# Fitting a nanobody to the MsrB domain of Treponema pallidum MsrB/MsrA

A site built largely from loops, with aromatic, sulfur-containing and charged side chains close together, asks a binder to cover nonpolar surface without leaving buried polar groups unpaired. Here that site belongs to the MsrB domain of peptide methionine sulfoxide reductase MsrB/MsrA from Treponema pallidum, and the binder is a nanobody. Nothing is measured in the laboratory: all structures are predicted, and each effect is judged from the model's assessment of the interface.

Target sequence: MLANLQHLSDIQYRVTQQSATETPFKNEFWNSYQPGFYLDVVSGELLFLSEDKFDSGCGWPSFSAPAYARAVIEKEDRTHNMLRTEVRSRNANSHLGHVFKDGPPERGGLRYCINSAALRFVAR

Starting nanobody: QVQLQESGGGLVQPGGSLRLSCAASGFTFSSYSMYWVRQAPEKGLEWVSTIEASDGSTYYKDSVKGRFTVSRDNAKNTLYLQMNSLKPEDAAQYYCAATNPEYHGGPSYRGQGTQVTVSS

Computed backbone of the complex, before any changes:
Amino acid sequence: MLANLQHLSDIQYRVTQQSATETPFKNEFWNSYQPGFYLDVVSGELLFLSEDKFDSGCGWPSFSAPAYARAVIEKEDRTHNMLRTEVRSRNANSHLGHVFKDGPPERGGLRYCINSAALRFVAR
Amino acid sequence: QVQLQESGGGLVQPGGSLRLSCAASGFTFSSYSMYWVRQAPEKGLEWVSTIEASDGSTYYKDSVKGRFTVSRDNAKNTLYLQMNSLKPEDAAQYYCAATNPEYHGGPSYRGQGTQVTVSS
């Protein structure tokens, strides 16, 4: 039924459960490149690998791909009079962020722009 | 289309001052929160200061509080950073950045930067 949401901080809850966006350039992983795994903060499911993280010039962490093909779900998002593709975790259905087609061509052209508050990092 | 152009960098002695400017075009400047970030050699990008679009609130990295002042002139589409009491650790390439606070992941812009060098 309802997942174990009591462990979530206010910002983690607002991002994952209420689709809020955290502050750019002042979130945990926007400039972090330590080797490791990025897990869903709600369920602990694997979402992204550090190897796919890159500097997009934006104020949130950016990944070129999910950790594996079906780690995330993509949905149309028409909020703010824009058409964007929302990204959610497969199992916990957490709001993660959005994916764009302006990523590095040599890495597939995609940019997954993800809220740090949706992620928990495990060093490798 | 969108352009952010930083200027005002240069060589200054410790304790000196510089005023950086960031001229913006190609977007509705007043709707964007503006940021200063910097990068020293062999270091990652570091957030320095924010000025919010919504209410003009300003925020600073602890190490620059009291020495740096961020401001904006919406009529001139220009962001400023007044840097006083400069220290060697402030030497870096300084970039302005813009993000629309109303939606995540939309266009975020960063300029080419301006170099600040602090040495005797």

Numbering runs sequentially along each chain and follows no antibody scheme. At the start, the nanobody's framework lies against target Phe25, Lys26 and Trp30, while CDR3 reaches target Trp60, His80 and His98. At each step a script applies edits to the parent sequence, meaning the best design so far.

## CDR2 and the CDR3 flank facing target Phe100

Step 1, E52L+G106R, is predicted to bind better and becomes the parent sequence. In CDR2, Leu52 rests on target Phe25, where glutamate had no stable partner. In CDR3, Gly106 only grazed target Phe100, whereas arginine lies against that ring and forms a salt bridge with target Asp102. The pose also shifts, pairing binder Asp55 with target Lys26 and drawing binder Tyr35 off target Pro24 and Phe25. Either edit could account for the gain.

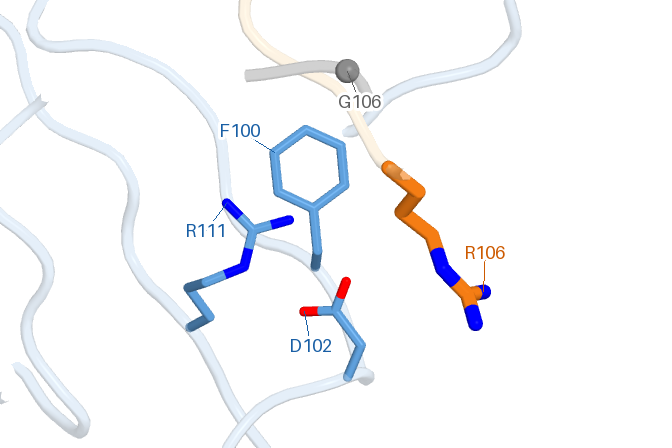
G106R beside target Phe100, Asp102 and Arg111, with the old side chain in gray, the new one in orange and target residues in blue. These views use one predicted model apiece and draw its polar contacts as dashes; a bond that most other predictions lack is treated as absent in the text.

Step 2, G105S, leaves predicted binding about the same and is not retained. This CDR3 position hydrogen-bonds to target Arg111 through its backbone, which serine can do as well as glycine. Binder Trp47 loses contact with target Phe25 at no evident cost.

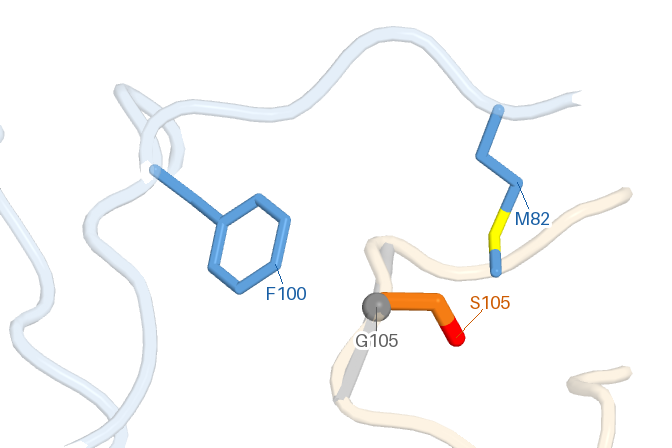
G105S with target Met82 and Phe100.

Step 3, T50I+S57H, is strongly disfavored by the calculation and is discarded. In the parent's CDR2, Thr50 sits against target Phe25 and Ser57 brushes target Lys26. Larger side chains might crowd this patch, but the model cannot place the variant reliably, so no contacts support that guess.

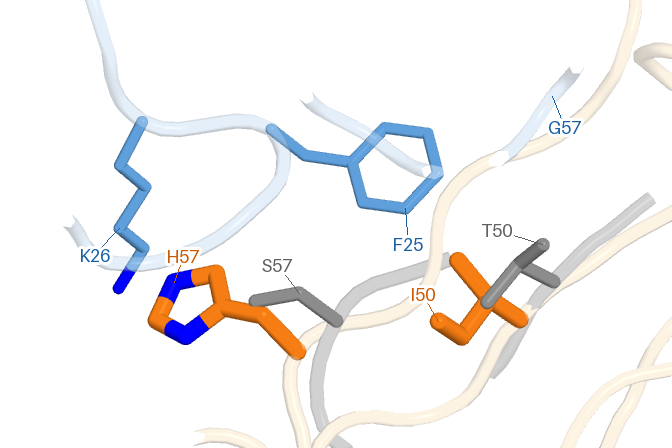
T50I+S57H near target Phe25, Lys26 and Gly57.

In step 4, E102N+R106Y is expected to reduce affinity, and the parent sequence stands. Tyr106 still meets target Asp102 but loses arginine's salt bridge and its contact with target Phe100. Binder Asn102 gives up a marginal contact with target Thr21. Nearby, binder Tyr103 leaves target His80 and Met82, and binder His104 loses its backbone bond to target Arg84, suggesting that the pair unsettles CDR3.

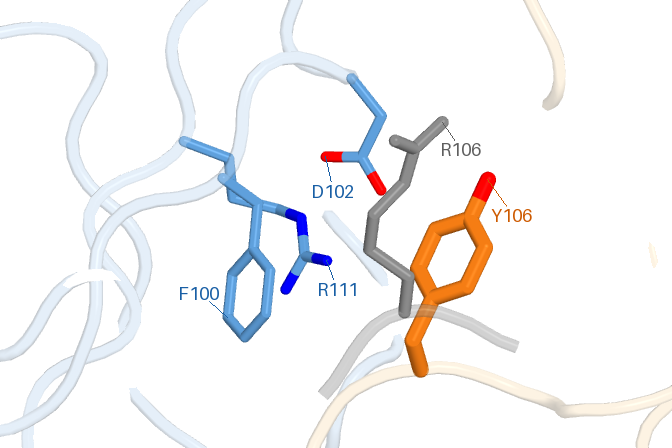
R106Y with target Phe100, Asp102 and Arg111.

## CDR1 and the CDR3 stretch near target Pro24

Step 5 combines S31L+T99I+E102G, which is less likely to bind, by the model, and is dropped. Neither Ser31 in CDR1 nor Thr99 in CDR3 has a lasting target contact in the parent, and binder Glu102 only skims target Thr21. Glycine may make the loop too flexible, but with no dependable pose the cause remains open.

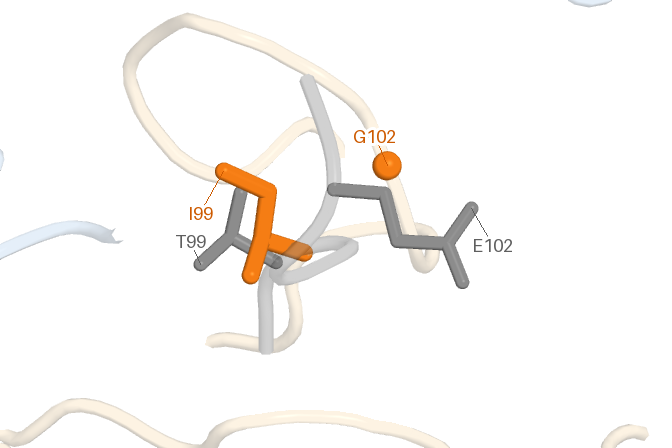
E102G and T99I, with no target residue near enough to be drawn.

The edits of step 6, T50M+P101W+R106V, give a design predicted to bind worse, which is set aside. Met50 keeps threonine's contact with target Phe25, and Trp101 leans on target Thr23 and Pro24, where proline made little contact. Val106 reaches target Phe100 but cannot pair with target Asp102. Binder Leu52 and Tyr59 also leave target Phe25 and Trp30, respectively. These losses plausibly outweigh new hydrogen bonds from binder Tyr35 and Trp47.

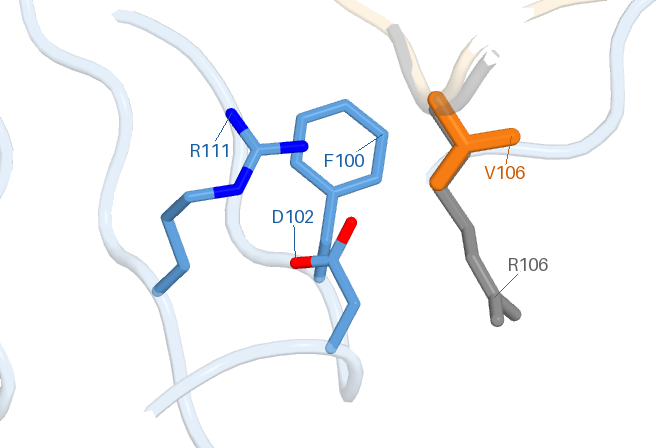
R106V with target Phe100, Asp102 and Arg111.

Step 7, Y35L+P101N+G105S, is favored by the calculation, and all three edits enter the parent sequence. Asn101 settles against target Pro24 and Trp60, which proline scarcely reached. Leu35 in CDR1, like the tyrosine before it, has no persistent partner, and Ser105 keeps the backbone bond to target Arg111. The closer fit at 101 is the visible explanation, although that edit is not isolated.

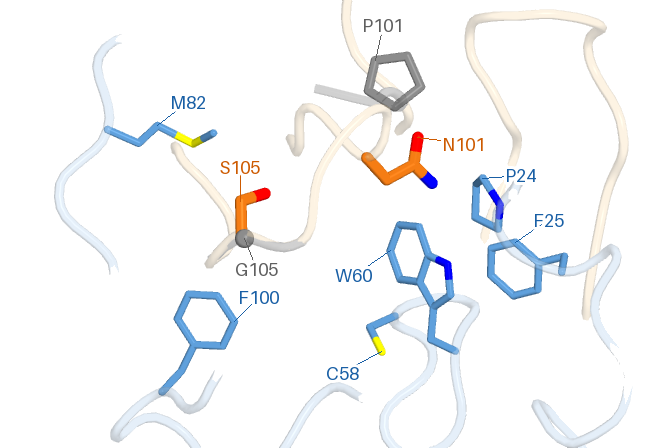
P101N and G105S among target Pro24, Phe25, Cys58, Trp60, Met82 and Phe100.

Step 8, N101D, makes no clear difference to expected affinity, so Asn101 stays. Aspartate, similar in shape but charged, meets target Pro24 and Trp60 only lightly, and binder Trp47 comes away from target Asp55 and Ser56. Close contact at 101 therefore seems an incomplete explanation of step 7.

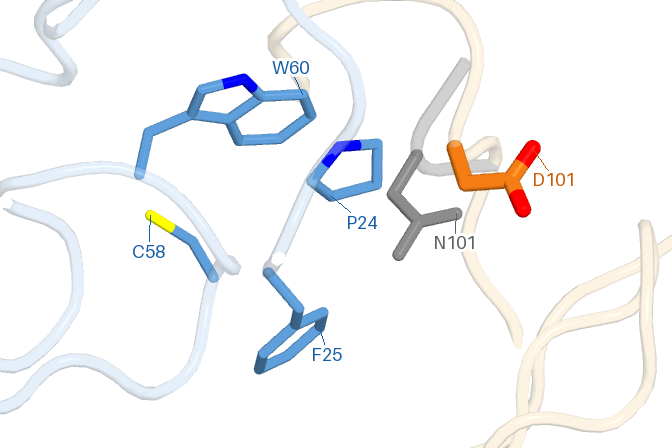
N101D with target Pro24, Phe25, Cys58 and Trp60.

## The CDR3 tip and its surroundings

With S57Q+H104D, step 9 is predicted to bind far worse and is rejected. The parent's His104 nestles among target Thr21, Trp60, His98, Phe100, Cys113 and Ile114, hydrogen-bonding to His98 and the Cys113 backbone. Binder Ser57 is peripheral by comparison. Losing the ring and burying a carboxylate is the likelier cause, though the edits come together and the variant's pose is uncertain.

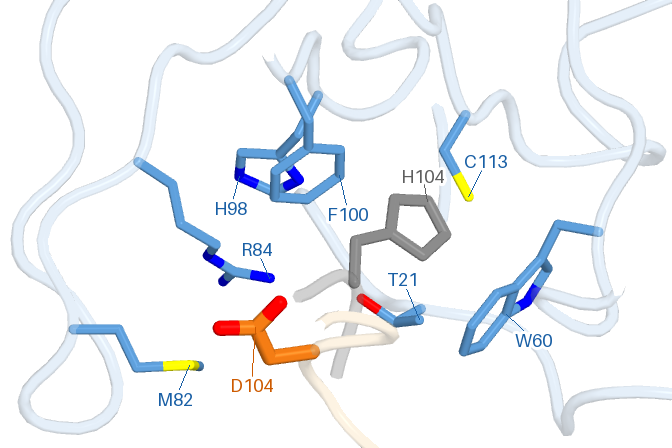
H104D among target Thr21, Trp60, Met82, Arg84, His98, Phe100 and Cys113.

Step 10, the reversion S105G, is about as likely to bind as the parent, by the model, and Ser105 remains. The backbone bond to target Arg111 persists, and binder Trp47 adds contact with target Trp30. Together with step 2, this points to Y35L, P101N or both as the source of step 7's gain.

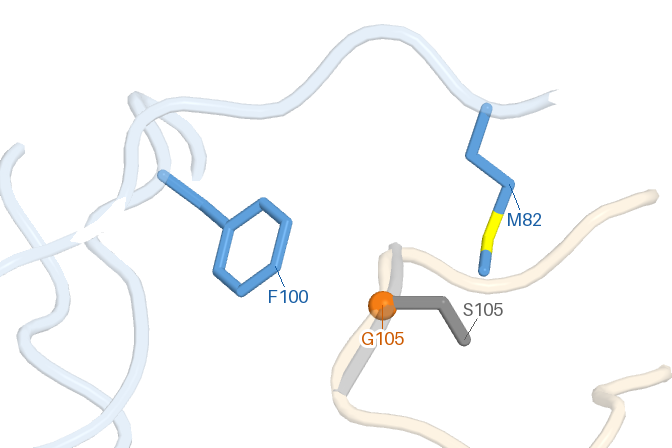
S105G with target Met82 and Phe100.

For R106K, in step 11, the calculation shows no preference, and arginine is kept. Both side chains lie along target Phe100 and Asp102, although in this parent arginine no longer forms a distinct salt bridge. Lysine presumably substitutes because it too is long and positively charged.

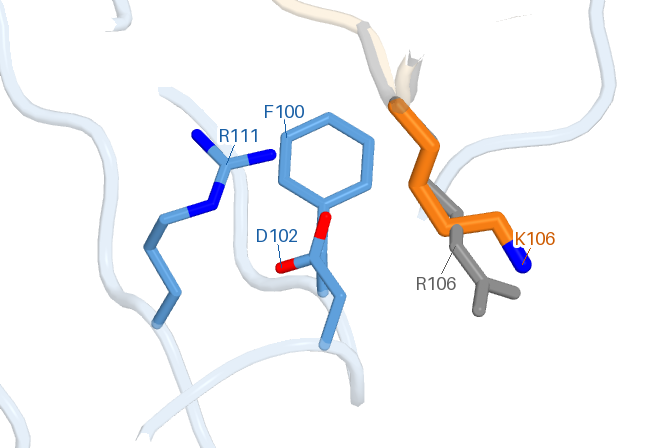
R106K with target Phe100, Asp102 and Arg111.

Step 12, N100Y+S105G+R106L, is expected to reduce affinity and is not carried forward. Leu106 preserves contact with target Phe100 and Asp102 but removes the positive charge beside the carboxylate. Since S105G alone is neutral, that loss is a reasonable suspect. Binder position 100 has no regular target contact as either residue, but tyrosine could act through loop shape.

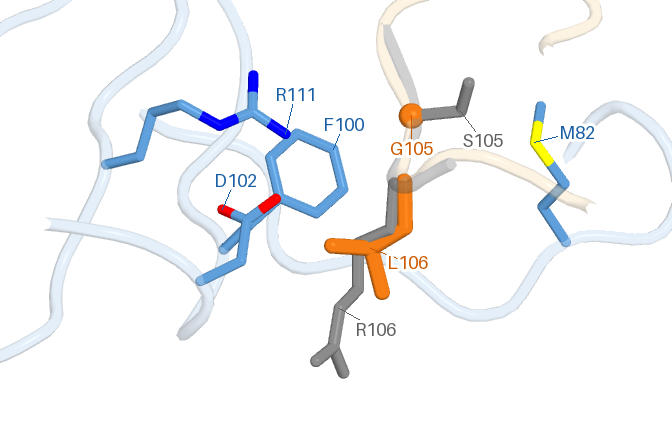
R106L and S105G with target Met82, Phe100, Asp102 and Arg111.

Step 13 brings Y59I+N101K+H104Y, with predicted binding roughly unchanged, and the parent sequence is kept. The nanobody, however, docks elsewhere. CDR2 position 59 exchanges target Phe25 and Trp30 for Phe37, Leu39 and Val122. Binder Lys101 forms a salt bridge with target Asp52, close to the like charge of target Arg107, and binder Tyr104 lies along target Ala65 to Tyr68. The tie thus offers no evidence that tyrosine fits the histidine's pocket.

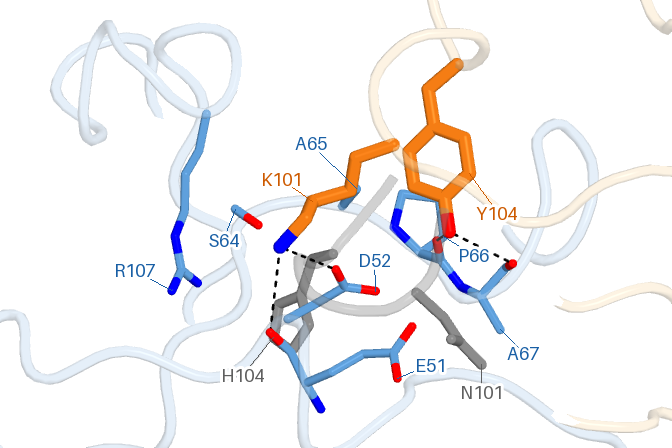
H104Y and N101K, with the old binder laid onto the new pose, near target Glu51, Asp52, Ser64 to Ala67 and Arg107.

## The CDR3 base and neighboring loop contacts

Step 14, T99I, is predicted to bind far better and joins the parent sequence. Threonine had no stable partner, whereas the larger, nonpolar isoleucine meets target Cys58. Around it, binder Leu35 reaches target Gly57, and binder Thr50 and Asn101 hydrogen-bond to the backbones of target Gly57 and Cys58, respectively. Closer seating on this loop apparently outweighs the lost salt bridge between binder Asp55 and target Lys26. The same edit appears in the disfavored step 5, where its companions or the earlier parent may have masked its value.

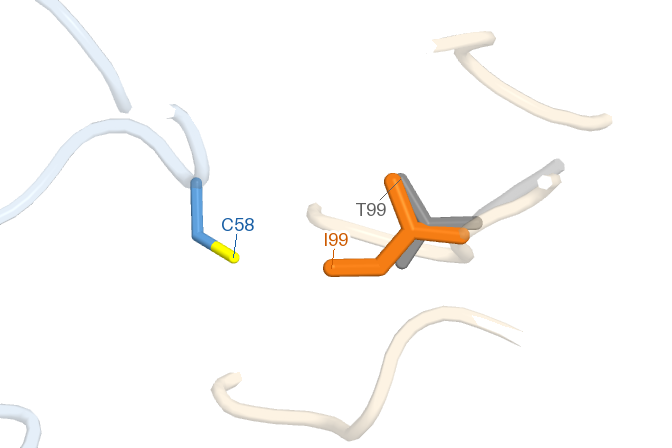
T99I beside target Cys58.

Reverting CDR2 with L52E in step 15 has little effect on expected affinity, and Leu52 stays. Glutamate also rests on target Phe25, probably through its methylene groups, while binder Lys61 gains a salt bridge with target Asp55. This hints that G106R mattered more in step 1, though the background has since changed.

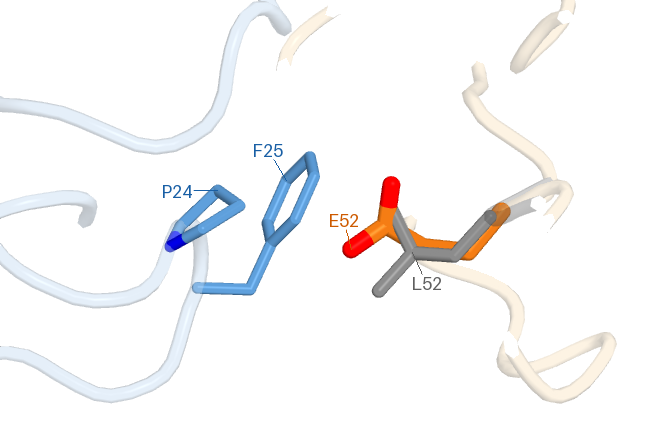
L52E with target Pro24 and Phe25.

Step 16, Y103E+H104G+R106E, is much less likely to bind, by the model, and is discarded. Glu103 keeps tyrosine's contacts with target His80 and Met82. Gly104 retains only the backbone bond to target Arg84, vacating the pocket, and Glu106 puts a negative charge near target Asp102. Both the cavity and the repulsion plausibly contribute, in unknown shares.

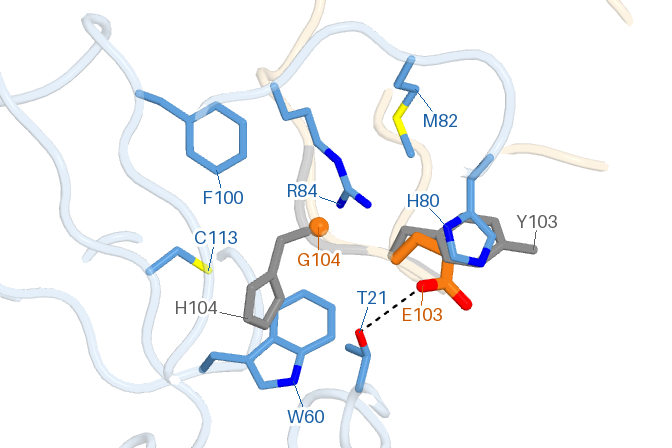
H104G and Y103E among target Thr21, Trp60, His80, Met82, Arg84, Phe100 and Cys113.

## The interface as a whole

The best design is that of step 14, carrying Y35L+E52L+T99I+P101N+G105S+G106R. It is predicted to bind far better than the starting nanobody, with a confidently modelled interface.

Final nanobody: QVQLQESGGGLVQPGGSLRLSCAASGFTFSSYSMLWVRQAPEKGLEWVSTILASDGSTYYKDSVKGRFTVSRDNAKNTLYLQMNSLKPEDAAQYYCAAINNEYHSRPSYRGQGTQVTVSS

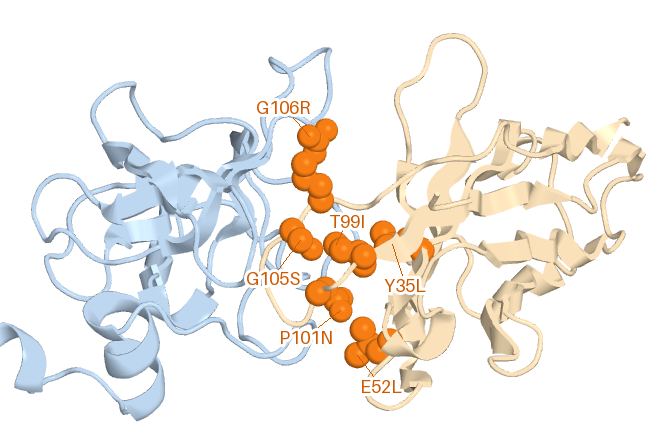
The final complex, with the target in pale blue, the binder in pale orange and side chains that differ from the start as orange spheres.

The predictions favor an interface carried by CDR3. Binder His104 supplies a hydrogen-bonding ring to the pocket around target Trp60, His98 and Cys113, with binder Tyr103 covering target His80 and Met82. Nonpolar Ile99 against target Cys58 is the only gain traced to a single edit, and it arises with binder Leu35 and Asn101 in place. At binder position 106, the calculations lean toward a long cation, arginine or lysine, near target Phe100 and Asp102. Binder Trp47, Thr50 and Tyr59 extend the interface over target Phe25, Trp30 and Asp55 to Gly57.

The model tolerates leucine or glutamate at binder position 52, asparagine or aspartate at 101, and glycine or serine at 105. It disfavors designs that put aspartate or glycine at 104, replace the cation at 106 with a neutral or acidic residue, enlarge Thr50 or replace Glu102, although each of these warnings rests on combined edits.